Side-chain recognition between a nanobody and a ubiquitin-like protein

The target was a ubiquitin-like protein from Neoptera, possibly a single domain of it: MVCRPIPSDKINLRLILVSGKTEEFLFSATESAGEIAQHVFDNWPEDWAEEAVAKAEILRLIYQGRFLHSNVTLGALGLPFGRTTVMHLVPRENLPEPNSQDQRQKSKGGSSSCCSTSCSIL

The starting binder was a nanobody (VHH): EVQLVESGGGVVQPGGSLRLSCAASGFTSSSYTTYWYRQAAGIERELIARIFSGGITNYVDSVKGRFTISRDNSENTMYLQMNSLRAEDTGLYYCAAKDSSESPYYSKIYWGQGTLVTVSS

Structure prediction before any mutation:
Amino acid sequence: MVCRPIPSDKINLRLILVSGKTEEFLFSATESAGEIAQHVFDNWPEDWAEEAVAKAEILRLIYQGRFLHSNVTLGALGLPFGRTTVMHLVPRENLPEPNSQDQRQKSKGGSSSCCSTSCSIL
Amino acid sequence: EVQLVESGGGVVQPGGSLRLSCAASGFTSSSYTTYWYRQAAGIERELIARIFSGGITNYVDSVKGRFTISRDNSENTMYLQMNSLRAEDTGLYYCAAKDSSESPYYSKIYWGQGTLVTVSS
């Protein structure tokens, strides 16, 4: 038998890696996405050993197609207690962060490839 | 019951080396992941290295290249070789183990009592 009841005061997250591997973790509503990433890093599952990363800071949670900001709490998302919510956990090593001049910026098509600059920035 | 006893801590100069040992007993399966954590004064305990039951190792960036975790299964003993020690490595070093054959959802971590490492001139 595999099922265990989810405590009525906890939120169960099923996390999915890019590899398709999954594991479940219990959190309180006050824990943030950054704290969750740190907890999962610290409690990395055996089945995920080959995907282990060197630091927690590169782990990001994706919920409903969007990256969660590290300070967003599960309670702020309104997740149900006592039930399972699915999220993706992805490593983003060496990511340029906010001040990086990376690509896009701009609009569809990019302004450098077009004589008209009527496109807005992205 | 699972028991973990650390040893090998001591006082060492910056740039020096120490080898910590963790003697384990009471494992109920052959599938344990084992860990080294450290705790400096006033901070929460942090993971620094682990070795999964299949032998894969994983290190945090602050110790990678300087520390080596290993395991002697014939003696149920895990080691942490610490080289190029720095003052910020000072703290209590804890061995820990988790039974990876149990559901990771409810698995319990067992802790040792800690061994003190002091890096000072």
């Amino acid at each position: 038998m595999v099922c265990r009841p989810i405590p009525s005061d906890k939120i169960n997250l099923r996390l999915i890696l890019v590899s398709g591997k999954t594991e479940e973790f219990l959190f309180s509503a006050t824990e943030s996405a950054g704290e969750i990433a740190q907890h999962v890093f610290d409690n990395w599952p055996e089945d995920w050993a080959e995907e282990a990363v060197a630091k927690a800071e590169i782990l990001r949670l994706i919920y409903q197609g969007r990256f969660l900001h590290s300070n967003v709490t599960l309670g702020a998302l309104g997740l149900p207690f006592g039930r399972t919510t699915v999220m993706h956990l992805v490593p983003r090593e060496n990511l340029p962060e906010p001040n990086s001049q990376d690509q896009r910026q701009k609009s569809k098509g990019g302004s450098s490839s077009c004589c008209s600059t009527s496109c807005s920035i992205l | 019951e699972v028991q973990l006893v650390e040893s090998g801590g001591g006082v060492v100069q910056p740039g020096g080396s120490l080898r910590l040992s963790c003697a384990a007993s009471g494992f109920t399966s052959s599938s344990y992941t084992t860990y080294w954590y450290r705790q400096a004064a006033g901070i929460e305990r942090e993971l620094i290295a682990r070795i999964f039951s299949g032998g894969i190792t994983n290190y945090v960036d602050s110790v990678k290249g300087r520390f080596t975790i290993s395991r002697d299964n014939s003696e149920n003993t895990m080691y942490l070789q610490m080289n190029s020690l720095r003052a910020e490595d000072t703290g209590l070093y804890y061995c820990a183990a988790k039974d990876s054959s149990e559901s990771p959802y409810y698995s319990k971590i067992y802790w040792g009592q800690g061994t003190l490492v002091t890096v000072s001139s």

The site centred on target residues Phe41 to Val53, a partly helical stretch in which Trp44, Ala49 and Ala52 offered nonpolar surface beside the acidic Glu46 and Glu50. The binder's CDR2 loop covered much of it, while CDR3 reached target Leu26 and Arg4. Residues are numbered sequentially along each chain, without an antibody numbering scheme. Every structure and binding effect described here was predicted by computation rather than measured.

The first round, Phe52→Val + Tyr105→Phe, gave a large predicted loss. Binder Phe52 in CDR2 had rested against target Trp44, Glu46, Ala49 and Ala52, and Tyr105 in CDR3 against target Leu26. The variant could not be placed reliably, and the two effects could not be separated.

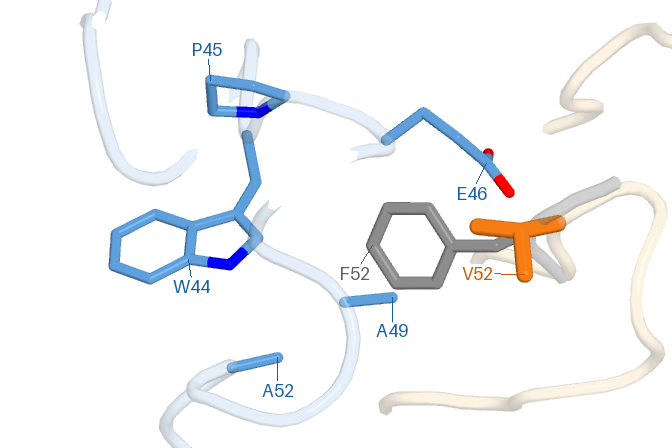
Phe52→Val overlaid on the earlier pose, with the old side chain gray, the new one orange, and target residues including Trp44, Glu46, Ala49 and Ala52 blue. Only one of the repeated predictions is pictured each time, with dashes for its possible hydrogen bonds; only those that persist from model to model count as bonds in the text.

In round two, Lys98→Arg + Tyr105→Arg was expected to enhance affinity, and this CDR3 variant became the current lead. Where Lys98 had only grazed target Asn43, Arg98 lay against it and hydrogen-bonded to the backbone of Asn43 and Trp44. Arg105 kept the contact with target Leu26, touched Phe25, hydrogen-bonded to Asn12 and formed a salt bridge with Glu24, which a neutral tyrosine could not do. Binder Pro104 also settled against target Phe25 and Pro45.

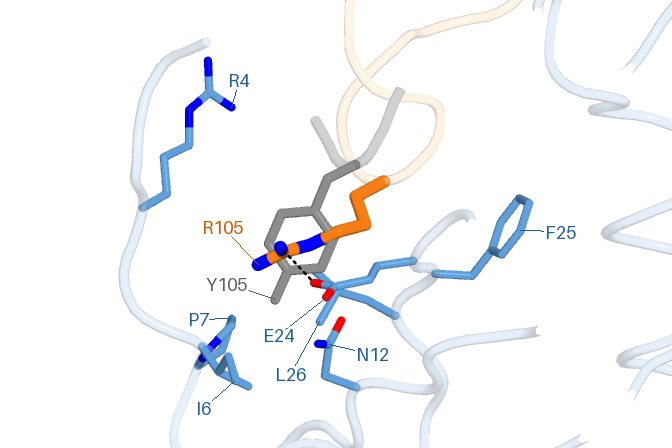
Tyr105→Arg with target Asn12, Glu24, Phe25 and Leu26.

Thr33→Asp, in CDR1, was predicted to destabilize the complex greatly. The threonine's hydrogen bond to target Glu46 disappeared, as did one from the backbone of binder Ser53, and the aspartate barely reached target Trp44. Repulsion between neighbouring carboxylates was the likely cause.

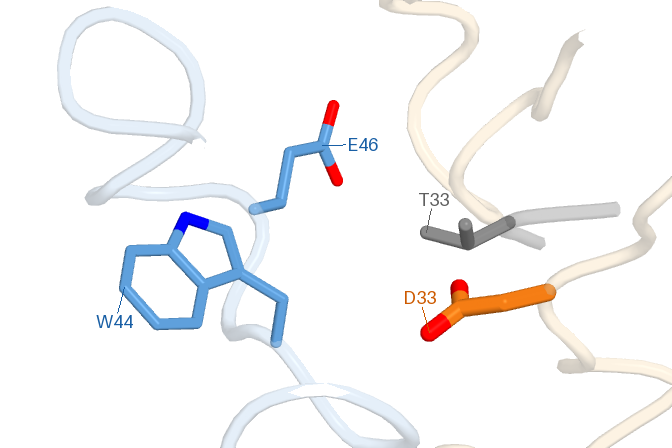
Thr33→Asp with target Trp44 and Glu46.

With Arg50→Tyr + Phe52→Ile, predicted affinity was far lower. Binder Arg50 in CDR2 had donated a hydrogen bond to the backbone of target Phe41 and, like Phe52, leaned on target Trp44. With both replaced, no dependable binding geometry emerged.

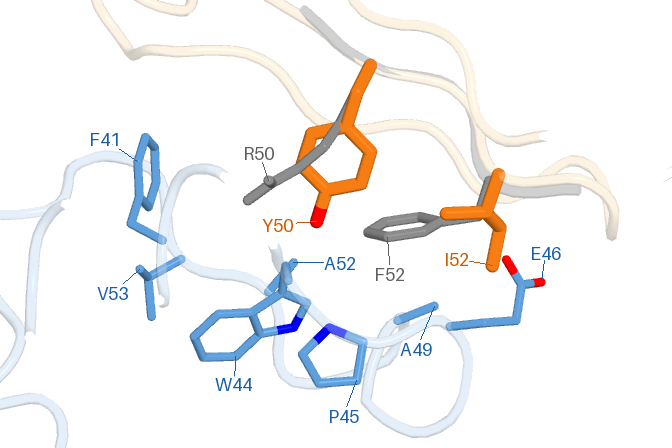
Arg50→Tyr + Phe52→Ile overlaid on the earlier pose, near target Phe41, Trp44, Ala49 and Ala52.

Round five made Phe52→Val alone, which was far inferior to the current lead by the score. This single change was enough to leave the binder's placement uncertain. Valine is hydrophobic, but it was probably too small to span the target surface from Trp44 to Ala52 as the ring had.

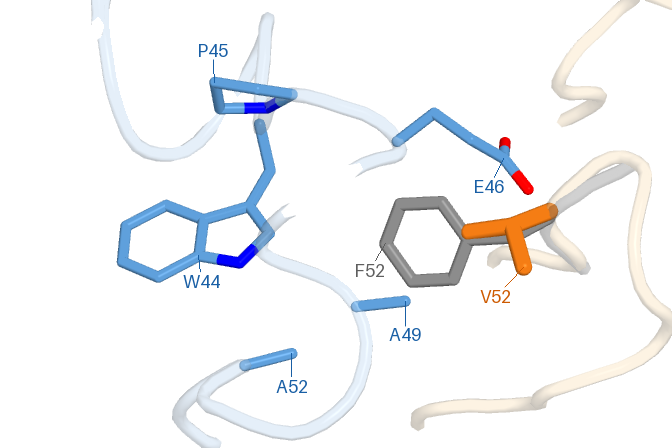
Phe52→Val overlaid on the earlier pose, near target Trp44, Glu46, Ala49 and Ala52.

Phe52→Tyr + Arg98→Gly was expected to reduce affinity sharply, and yielded no trustworthy arrangement of the complex. The added hydroxyl may have been hard to bury, while glycine removed the side chain that had bonded to the target backbone. Either could have been responsible.

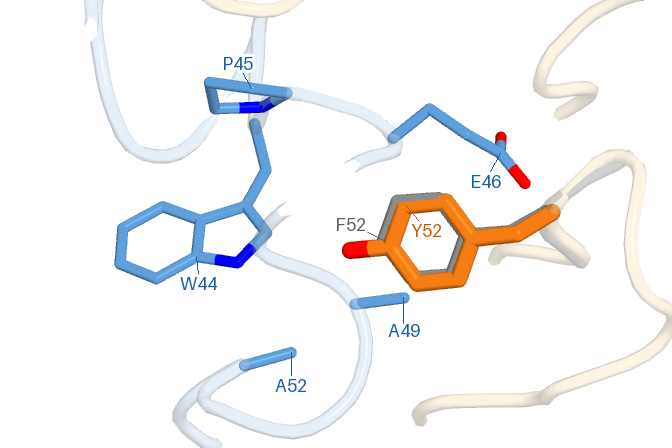
Phe52→Tyr overlaid on the earlier pose, near target Trp44, Glu46, Ala49 and Ala52.

Ser53→Asn, in CDR2, left predicted affinity about level and was not kept. The side-chain hydrogen bond to target Glu46 was lost, as was the bond from binder Arg105 to target Asn12. The backbone at position 53 still held Glu46, which suggested that the serine hydroxyl was dispensable.

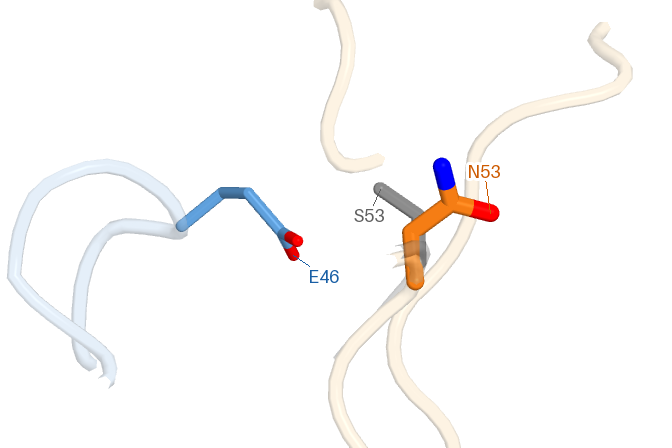
Ser53→Asn with target Glu46.

In round eight, Ile109→Lys was predicted to stabilize the complex and entered the current lead. This CDR3 isoleucine had only brushed target Asp42 and Asn43, whereas lysine hydrogen-bonded to the Asp42 backbone. Binder Tyr37 also gained a hydrogen bond to Asp42, although Arg105 lost its bond to target Asn12. A long, positive donor plausibly suited this polar, acidic patch better than a hydrocarbon did.

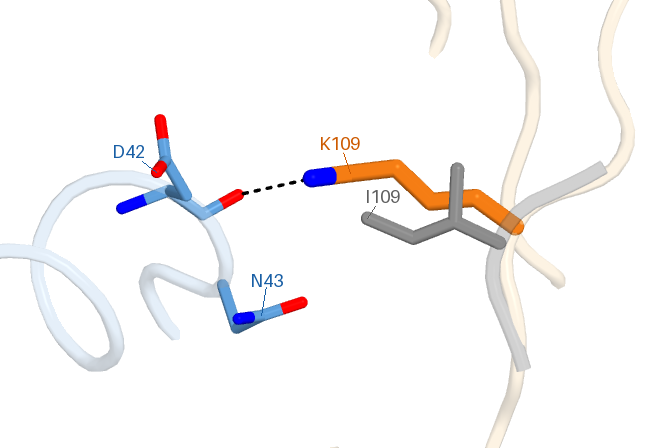
Ile109→Lys with target Asp42 and Asn43.

Thr33→Ile + Gly54→Lys was superior by the score, and both substitutions were carried forward. Ile33 exchanged a hydrogen bond with target Glu46 for close packing against it. Lys54, in CDR2, kept glycine's backbone bond to Glu46, lay along target Glu46 and Ala49, and formed a salt bridge with Glu50. The bond from binder Arg105 to target Asn12 also returned. The new charge pair was a plausible source of the gain, but neither substitution was tested alone.

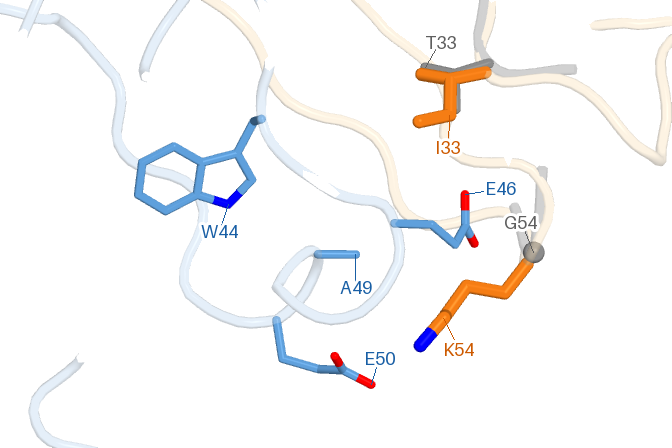
Thr33→Ile + Gly54→Lys with target Trp44, Glu46, Ala49 and Glu50.

Ser103→Met, in CDR3, brought neither a predicted gain nor a loss, so the current lead stood. Serine had hydrogen-bonded to target Glu23, whereas methionine found no lasting partner, and binder Lys54 slipped off target Ala49. Those contacts apparently contributed little.

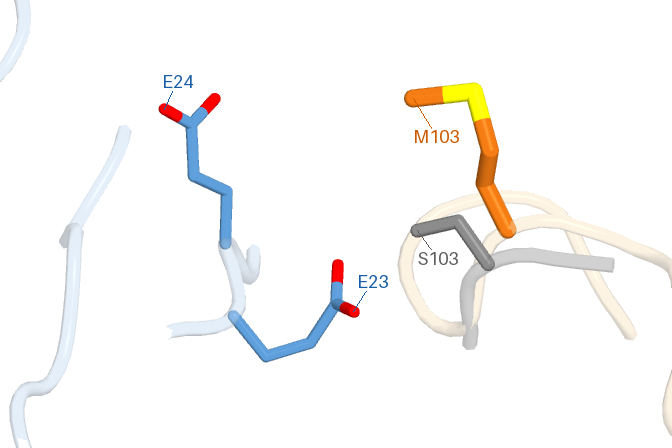
Ser103→Met with target Glu23 and Glu24.

Round eleven, Phe52→Lys + Lys109→His, produced a large predicted loss and no reliable model of the complex. A charge on the largely nonpolar patch beneath binder position 52 was probably costly, and histidine may have been too short to reach target Asp42.

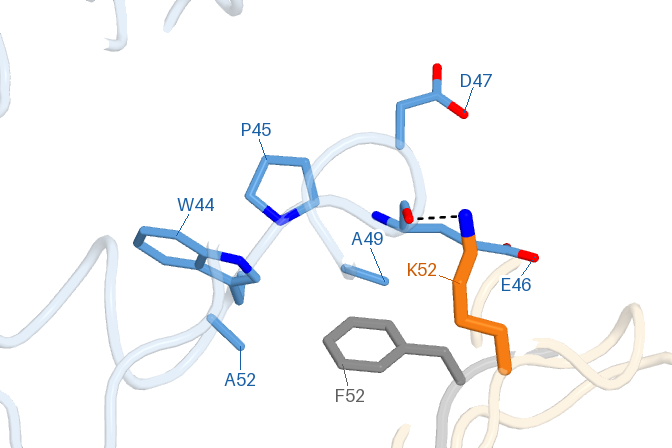
Phe52→Lys with target Trp44, Glu46, Asp47, Ala49 and Ala52.

The reversion Arg98→Lys was about equal by the score, and arginine was retained. Lysine hydrogen-bonded to target Asn43 in place of arginine's bonds to the backbone, while binder Ser103 lost its bond to target Glu23. Either basic residue served here. This hinted that Arg105 had supplied much of the gain in round two, although the rest of the binder had since changed.

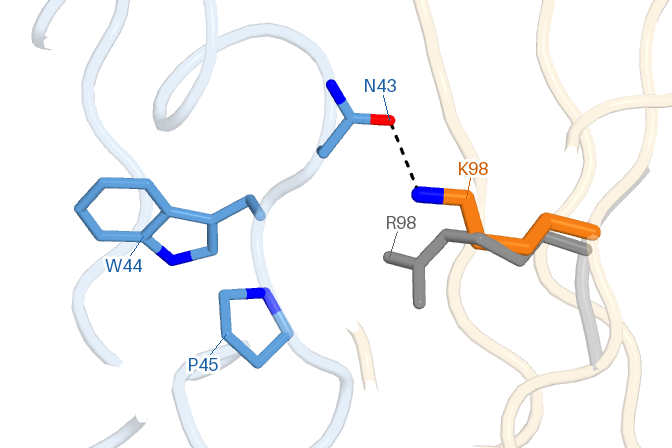
Arg98→Lys with target Asn43, Trp44 and Pro45.

After Ile33→Leu, predicted affinity was lower. Isoleucine had sat against target Glu46, but its isomer only skimmed Glu46 and Trp44, and a new hydrogen bond from binder Arg98 to target Asn43 did not compensate. Branching next to the backbone, shared by threonine and isoleucine but absent from leucine and aspartate, may have fitted this space best.

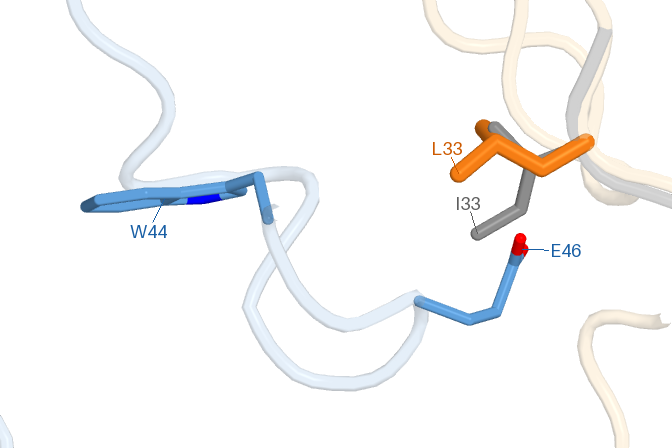
Ile33→Leu with target Trp44 and Glu46.

Phe52→Glu + Asn58→Leu was predicted to destabilize the complex severely, leaving its geometry unresolved. Binder Asn58, in CDR2, had touched target Ala52 and hydrogen-bonded to the Val53 backbone, a bond that a leucine side chain cannot make. Glutamate presumably added to the cost by replacing the ring with a negative charge near target Glu46.

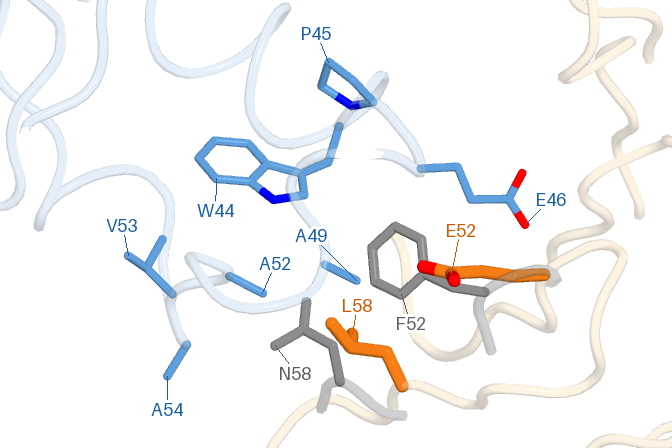
Phe52→Glu + Asn58→Leu with target Trp44, Glu46, Ala52 and Val53.

In round fifteen, Arg50→Leu + Lys54→Asn was expected to reduce affinity. Leu50 kept none of arginine's hold on target Phe41 and Trp44. Asn54 preserved the backbone bond to target Glu46 but gave up lysine's packing and its salt bridge to Glu50, and binder Ile56 also lost touch with that glutamate.

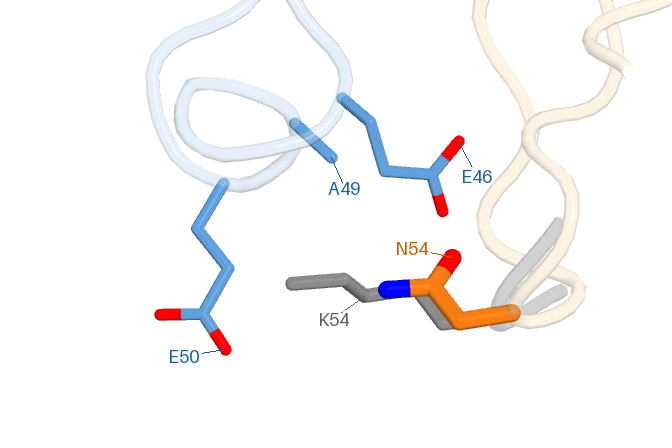
Lys54→Asn with target Glu46, Ala49 and Glu50.

Phe52→Ser + Pro104→Gly was far inferior by the score, and the variant could not be positioned with confidence. Binder Pro104 had nestled against target Glu23, Phe25 and Pro45. Both substitutions removed nonpolar surface, and glycine may also have loosened CDR3.

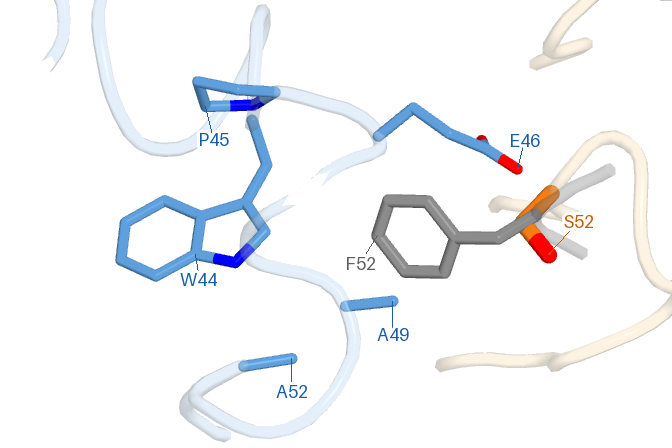
Phe52→Ser with target Trp44, Glu46, Ala49 and Ala52.

For Arg50→His + Lys54→Asn, the predicted loss was large. His50 made no persistent contact with the target, and Asn54 again kept only its backbone bond to target Glu46. Since round fifteen shared Asn54, histidine appeared less suitable than leucine at position 50, though the contacts did not explain why.

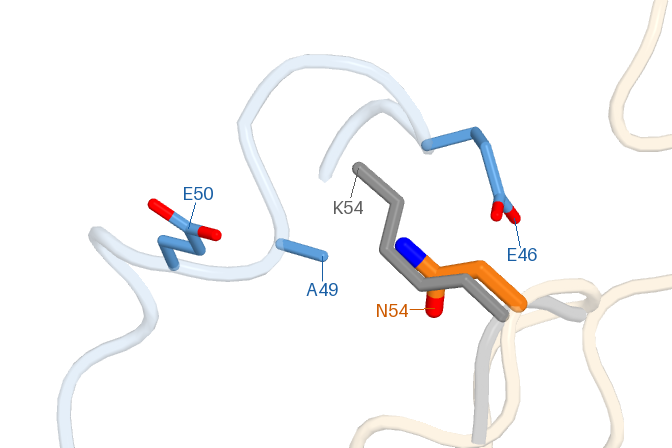
Lys54→Asn with target Glu46, Ala49 and Glu50.

The best design was therefore the lead from round nine, carrying Thr33→Ile + Gly54→Lys + Lys98→Arg + Tyr105→Arg + Ile109→Lys. Its predicted affinity was far higher than that of the starting binder, and its interface was modelled with confidence.

Its sequence was: EVQLVESGGGVVQPGGSLRLSCAASGFTSSSYITYWYRQAAGIERELIARIFSKGITNYVDSVKGRFTISRDNSENTMYLQMNSLRAEDTGLYYCAARDSSESPRYSKKYWGQGTLVTVSS

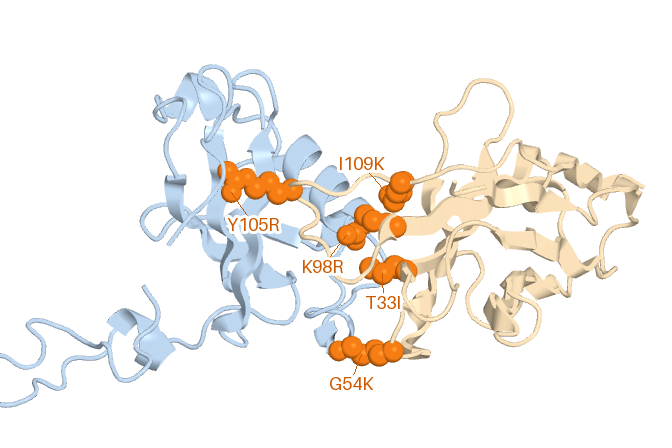
The whole final complex, with the target pale blue, the binder pale orange and the side chains that differ from the start as orange spheres.

Against this target, the predictions favored a binder with phenylalanine at position 52, covering target Trp44, Ala49 and Ala52, and arginine at 50, reaching the backbone of target Phe41. Every variant that replaced either fared worse, although only Phe52→Val was tested alone. Around this core they favored long, basic side chains: Lys54 by target Glu50, Arg105 by target Glu24, Lys109 by target Asp42, and arginine or lysine at 98 by target Asn43. Target Glu46 was best met by the binder backbone at 53 and 54 and by a β-branched residue such as isoleucine at 33, while the serines at 53 and 103 each tolerated the replacement tried. The predictions argued against giving up Phe52 or Arg50, and against placing either an acidic side chain or leucine at position 33 beside target Glu46.